Researcher: The target is a SAP domain-containing protein from Pseudonocardiaceae, possibly just one domain of it.

Target sequence: MPEFEHIASGRRMTASGAEVEAAYEADGEWQRVQEPVKLTPKQQLQADAVALGLETEGTADELKARIGERLAVLREQAAELDIDGEDLSTVELAAAVDAALAK

Starting minibinder: SDEALLSPRERRVVRRFAGFLTRQRRLGYKLSEERMRELLARHLRRRGMSGVAGPASRMMMRIVRRAQ

Predicted structure:
């Protein structure tokens, strides 16, 4: 059953039928709570590439290689900048490197 | 010169770091001279080279400016 959130308060309500759902849809003070979008493995790689400023074209294998090359560069940057990236995701590591280089 | 005030090992550390910063600028990072000196100072502190920070900084900046 769809869930709606009152925009001003954050209160959530479950619509228990199509008529109730339509009433919430028409009400400008409520918005539908969207289910999380599930990404395919390739779509996840494309999202990671976008976050790293990389091209999203190509096969999943080409995306993996491109991201891997960026990660290798990031690891070298982190080493030179004395950044401990052991517990950081690739995107978090990129953000730390950018911050250290005053981007 | 400033290079003469550094051991061969210390010169290698400075040259390597200058090369690293030059590569970052080529990648598009907008590093001011002040920021480059700050990054070098931190790099030297972690390697116990704070005592040569002055000559090391001057040597690095010469290398970086020549690479422009």
């Amino acid at each position: 059953m769809p869930e709606f959130e009152h925009i001003a308060s954050g209160r959530r309500m479950t619509a228990s039928g199509a008529e109730v759902e339509a009433a919430y849809e028409a009400d400008g003070e409520w918005q539908r709570v969207q289910e999380p979008v599930k990404l395919t493995p390739k779509q996840q790689l494309q999202a990671d590439a976008v976050a790293l400023g990389l091209e999203t074209e190509g096969t999943a294998d080409e995306l993996k290689a491109r991201i891997g090359e960026r990660l290798a560069v990031l690891r070298e940057q982190a080493a030179e900048l004395d950044i401990d990236g052991e517990d950081l995701s690739t995107v978090e590591l990129a953000a730390a490197v950018d911050a250290a280089l005053a981007k | 010169s400033d290079e003469a005030l550094l051991s061969p090992r210390e010169r290698r550390v400075v040259r390597r770091f200058a090369g690293f910063l030059t590569r970052q600028r080529r990648l598009g990072y907008k590093l001011s001279e002040e920021r480059m000196r700050e990054l070098l100072a931190r790099h030297l502190r972690r390697r116990g080279m704070s005592g040569v920070a002055g000559p090391a900084s001057r040597m690095m900046m010469r290398i970086v400016r020549r690479a422009q």

All structures and binding outcomes here are computed predictions, not laboratory measurements.

The first trial puts F17L in the binder. What happens?

Modeller: It is predicted to bind worse. Both side chains, in the binder's first helix, only graze the target's E80, so local contacts explain little. Farther away, binder R47 loses its salt bridge to target D82.

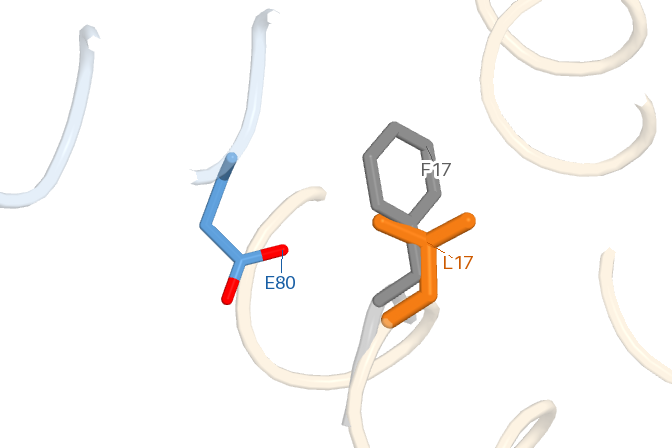
F17L near E80, with the old side chain gray, the new one orange and target residues blue. Each close-up shows one of several predicted models, with close polar atoms joined by dashes; the description keeps to bonds found in a majority of the models.

Researcher: What about Y29R+L39I?

Modeller: Predicted affinity decreases sharply. In the binder's loop, Y29 hydrogen-bonds to the target's D98 and lies against D98, L101 and K103, while L39, in the second helix, just brushes the target. The variant cannot be placed reliably, and neither replacement can be singled out.

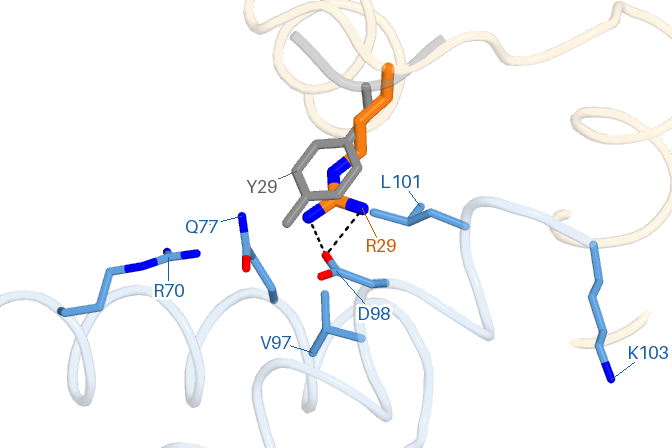
Y29R with target residues including D98, L101 and K103.

Researcher: And Y29R+K30P?

Modeller: This too is a far poorer predicted binder, with no dependable pose. Binder K30 has no stable target contact, though proline could constrain the loop. Losing the tyrosine is common to both pairs, which makes it a suspect.

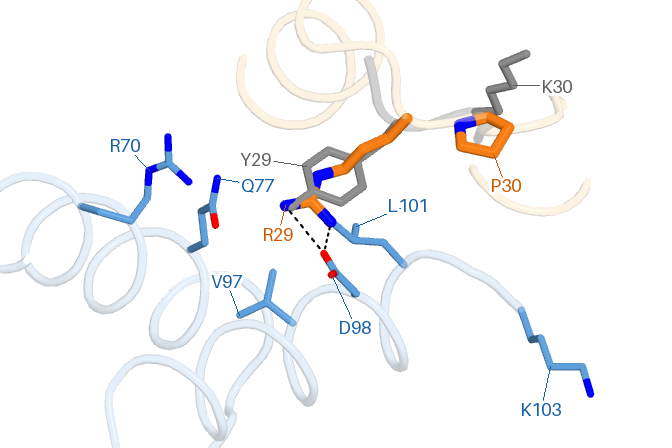
Y29R+K30P with target residues including D98, L101 and K103.

Researcher: How does F20Y fare?

Modeller: It is predicted to be very damaging. F20, in the first helix, rests against the target's Q77, E80 and L81. Tyrosine adds only a hydroxyl, yet the binder's placement becomes uncertain. Perhaps this spot has neither room nor a partner for a polar tip.

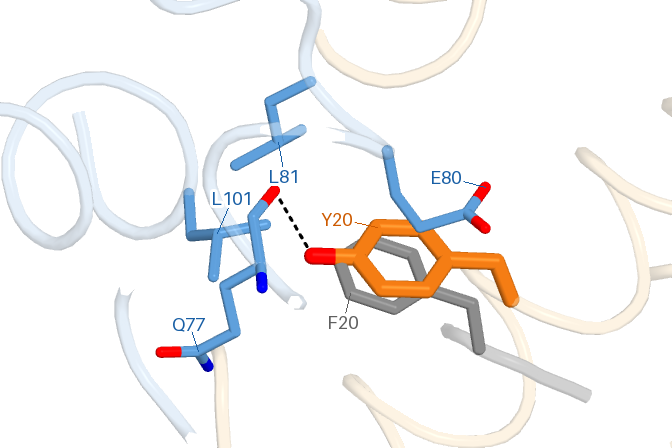
F20Y with target Q77, E80, L81 and L101.

Researcher: What does L31F+L39M do?

Modeller: The pair is expected to hurt. Phenylalanine meets the target's L101 as the loop leucine does, and methionine stays at the edge of contact. Binder R35 reaches target K103, but binder Q24 loses its packing on L101. Bulkier or longer side chains may crowd this patch, though their effects cannot be separated.

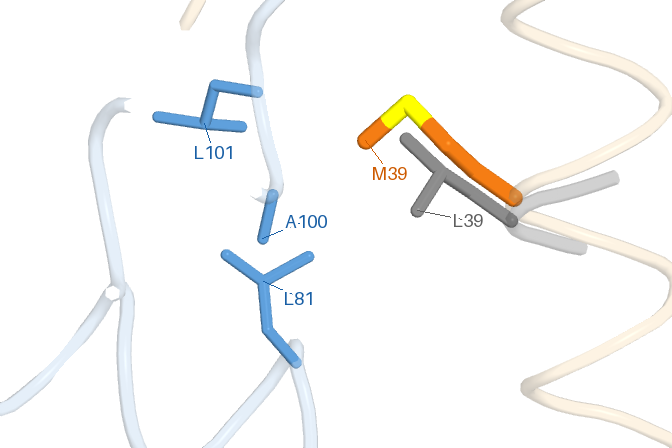
L39M with target L81, A100 and L101.

Researcher: What is the prediction for R16K+Y29Q?

Modeller: It is predicted to bind much worse. R16, in the first helix, forms a salt bridge with the target's E80. Lysine keeps the charge with less reach, and glutamine gives up the ring at binder position 29. With no trustworthy pose, either could be responsible.

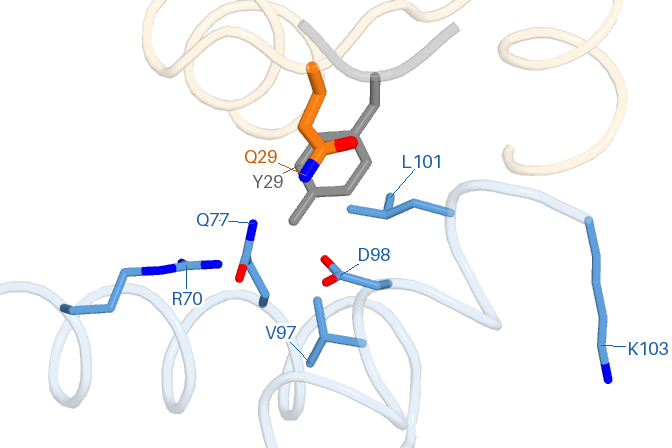
Y29Q with target residues including D98, L101 and K103.

Researcher: And H43K+R46N, in the second helix?

Modeller: Predicted affinity increases, and this becomes the template. K43 keeps the histidine's hydrogen bond to the target's E80 backbone and adds salt bridges to E80 and D82. Where R46 merely leans on D82, N46 hydrogen-bonds to it, and binder R42 gains a bond to its backbone. Lysine's dependable positive charge plausibly suits this acidic patch, but the credit belongs to the pair.

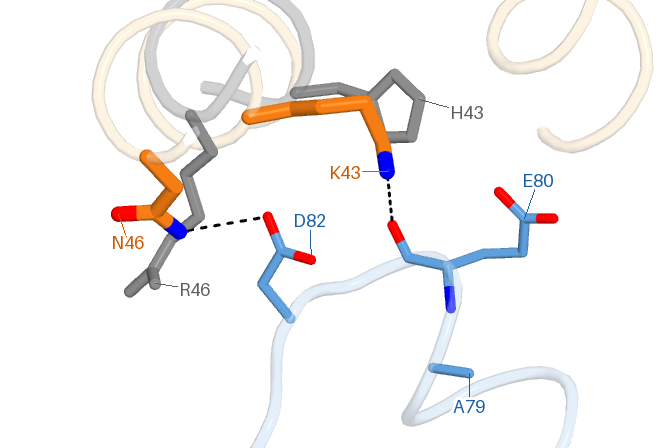
H43K+R46N with target A79, E80 and D82.

Researcher: What does R35F+N46E do to that template?

Modeller: It makes a poorer predicted binder. In the second helix, F35 packs against the target's L101 and A102 but cannot keep arginine's hydrogen bond to the A100 backbone. E46 puts a negative charge beside target D82, and binder R42 and R47 lose their bonds to that residue. A new salt bridge from binder R23 to target E76 apparently cannot compensate. Either replacement could contribute.

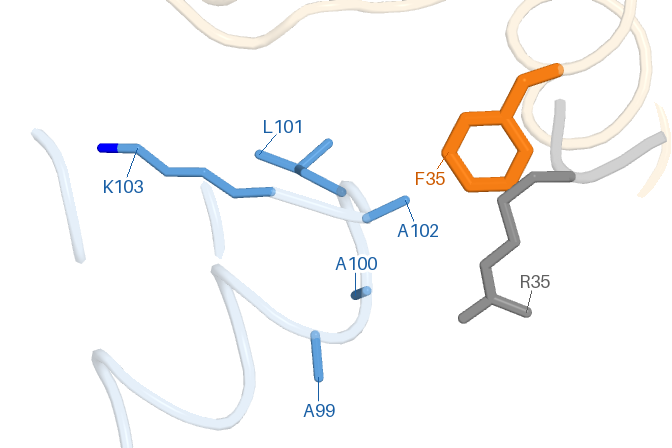
R35F with the target's stretch from A99 to K103.

Researcher: How about L31T in the loop?

Modeller: It is predicted to be advantageous, and joins H43K+R46N in the template. Threonine still packs against the target's L101 and adds a hydrogen bond to its backbone. That probably suits the end of a helix, where carbonyls lack their usual partners. Binder Y29 also switches its hydrogen bond from target D98 to Q77, while binder R42 and K43 let go of D82.

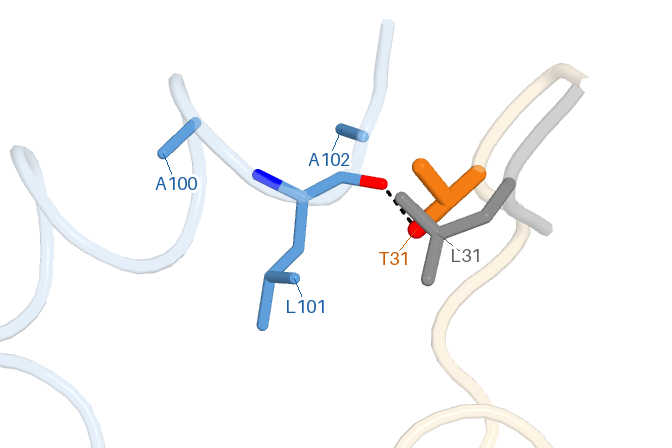
L31T with target A100, L101 and A102.

Researcher: And K30A?

Modeller: Predicted affinity is essentially unchanged, so the template stays. Lysine and alanine both just skim the target's C-terminal end, suggesting that this side chain contributes little. Binder K43 regains its bridge to target D82 without a clear benefit.

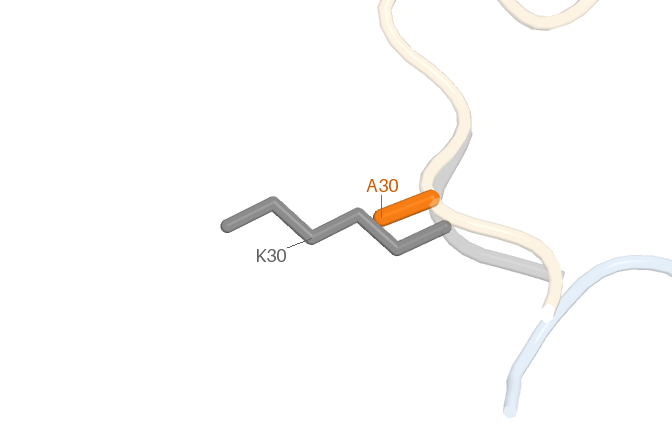
K30A, with no target residue near enough to draw.

Researcher: What happens with Y29I?

Modeller: It is expected to hurt. Isoleucine keeps contact with the target's L101 but loses tyrosine's hydrogen bond to Q77 and its packing on D98. Binder Q24 also slips off L101. A hydrophobic side chain alone seems insufficient here.

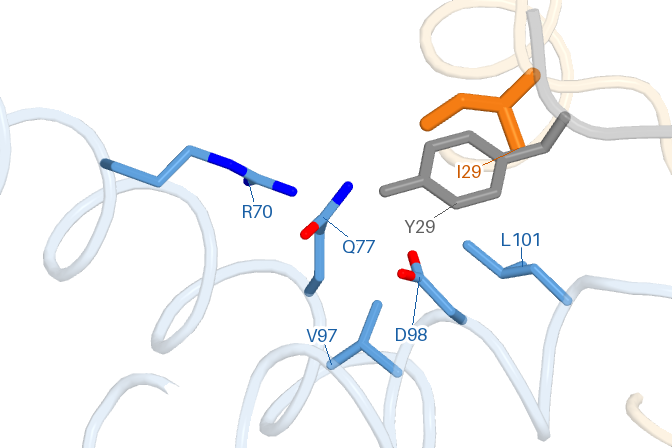
Y29I with target residues including Q77, D98 and L101.

Researcher: And R16H+Y29R?

Modeller: That pair is predicted to bind worse. H16 trades the salt bridge with the target's E80 for a hydrogen bond and packing. R29 forms a salt bridge with target D98 and touches L101, but the bond to Q77 goes, as does binder Q24's contact with L101. On this template R29 does permit a pose, though we still never see it alone.

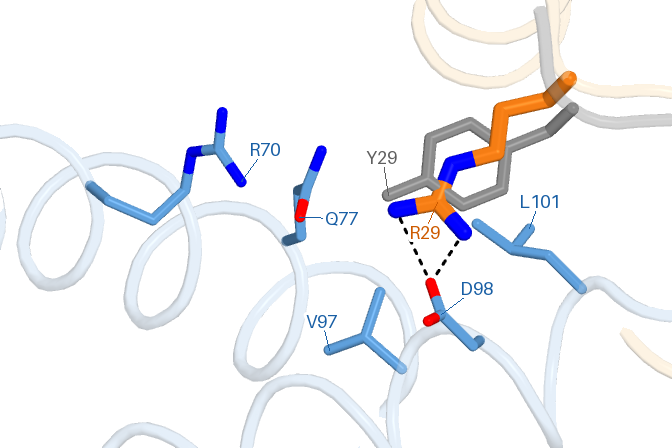
Y29R with target residues including Q77, D98 and L101.

Researcher: What does L39K do?

Modeller: Predicted affinity decreases steeply. The template's leucine packs against the target's L81, whereas lysine lies against A100 instead. Binder R42 loses its hydrogen bond to the L81 backbone, and Y29 swings back to target D98. A charge is probably unwelcome among these nonpolar residues.

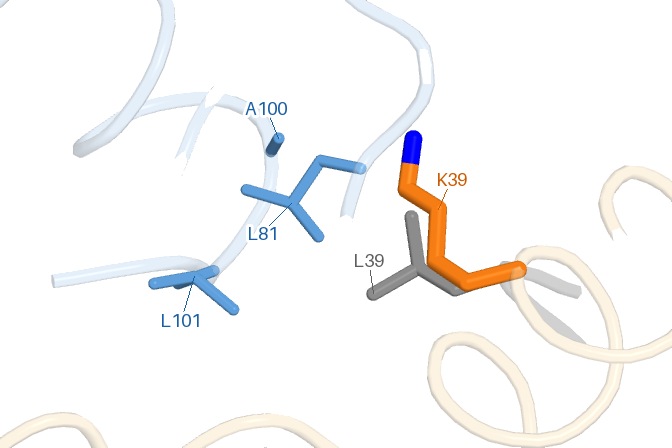
L39K with target L81, A100 and L101.

Researcher: What about S32T+M60L?

Modeller: They are predicted to be tolerated, with no real gain, and are not kept. Neither position, in the loop or the third helix, holds a lasting target contact before or after, which fits the flat result.

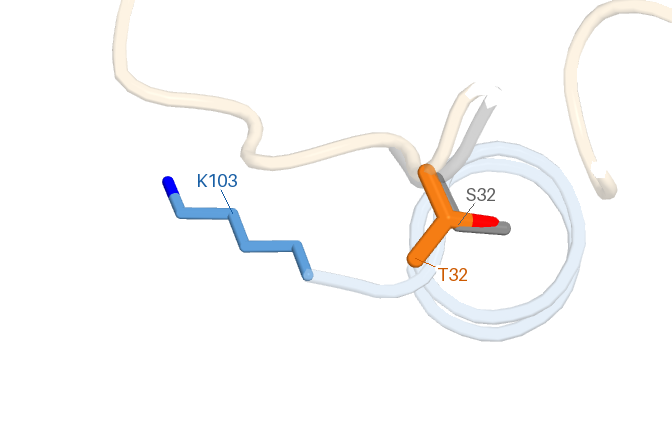
S32T with target K103.

Researcher: And N46L?

Modeller: It is predicted to bind about as well as the template, which stays. Leucine replaces the hydrogen bond to the target's D82 with packing. Binder R42 also engages D82, and K43 moves its salt bridge there from E80. Asparagine's bond therefore looks dispensable, perhaps because its neighbours compensate.

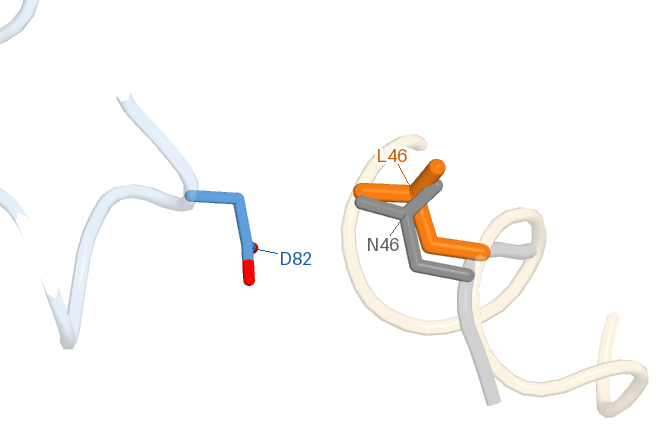
N46L with target D82.

Researcher: How does Q24L fare?

Modeller: It is expected to hurt badly. Q24, in the first helix, hydrogen-bonds to the target's Q77 and packs against L101. Leucine touches both but cannot form that bond, and binder Y29 also abandons Q77 for D98. Target Q77 is probably left against a greasy side chain without its polar partners.

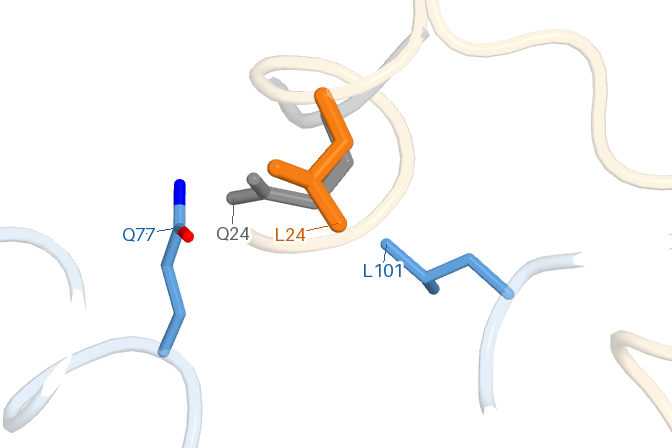
Q24L with target Q77 and L101.

Researcher: And R16Y?

Modeller: It is a much poorer predicted binder. Arginine's salt bridge to the target's E80 disappears, tyrosine finds no consistent contact, and the binder shifts position. Binder K43 also loses its bridge to E80, and R42 its bond to the target's L81 backbone. The arginine seems to help anchor the whole arrangement.

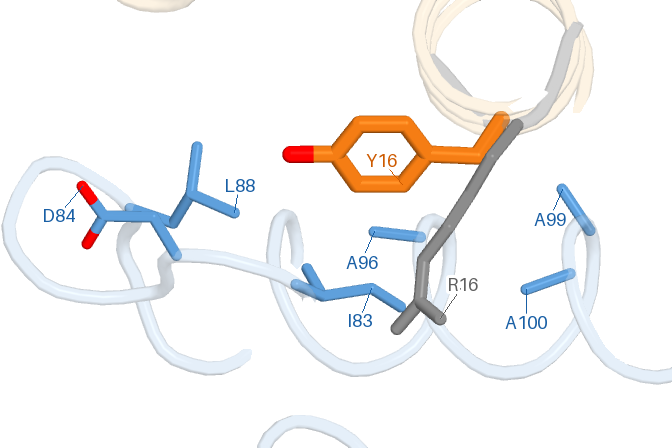
R16Y, with the old binder laid onto the new pose, near target I83, D84, L88, A96, A99 and A100.

Researcher: Which design comes out best overall?

Modeller: The template carrying L31T+H43K+R46N. It is predicted to bind far better than the starting design, with a confidently modelled interface.

Final sequence: SDEALLSPRERRVVRRFAGFLTRQRRLGYKTSEERMRELLARKLRNRGMSGVAGPASRMMMRIVRRAQ

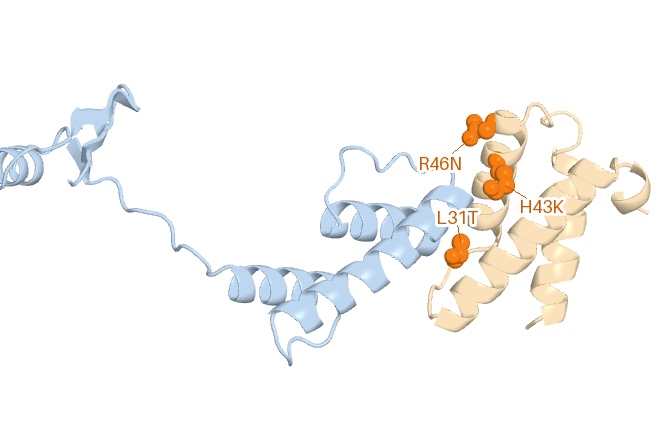
The final complex, with the target pale blue, the binder pale orange and the changed side chains as orange spheres.

Researcher: So what does this target want from a binder?

Modeller: The predictions favor a nonpolar centre with well-placed polar partners around it. Binder F17, F20 and L39 cover the target's L81. Around target Q77 and L101, they favor side chains that both pack and hydrogen-bond: Q24 and Y29 bond to Q77, and T31 to the L101 backbone, with R35 bonding to the neighbouring A100 backbone. The target's acidic E80 and D82 suit positive partners, supplied by binder R16, K43 and R47. Binder position 46 accepts asparagine or leucine, and positions 30, 32 and 60 tolerate the replacements tried.

The predictions argue against shrinking binder F17, adding a hydroxyl to F20, putting lysine at 39, or giving up R16, Q24 or Y29. An acid facing target D82 also looks unwise, although that evidence comes only from a paired replacement.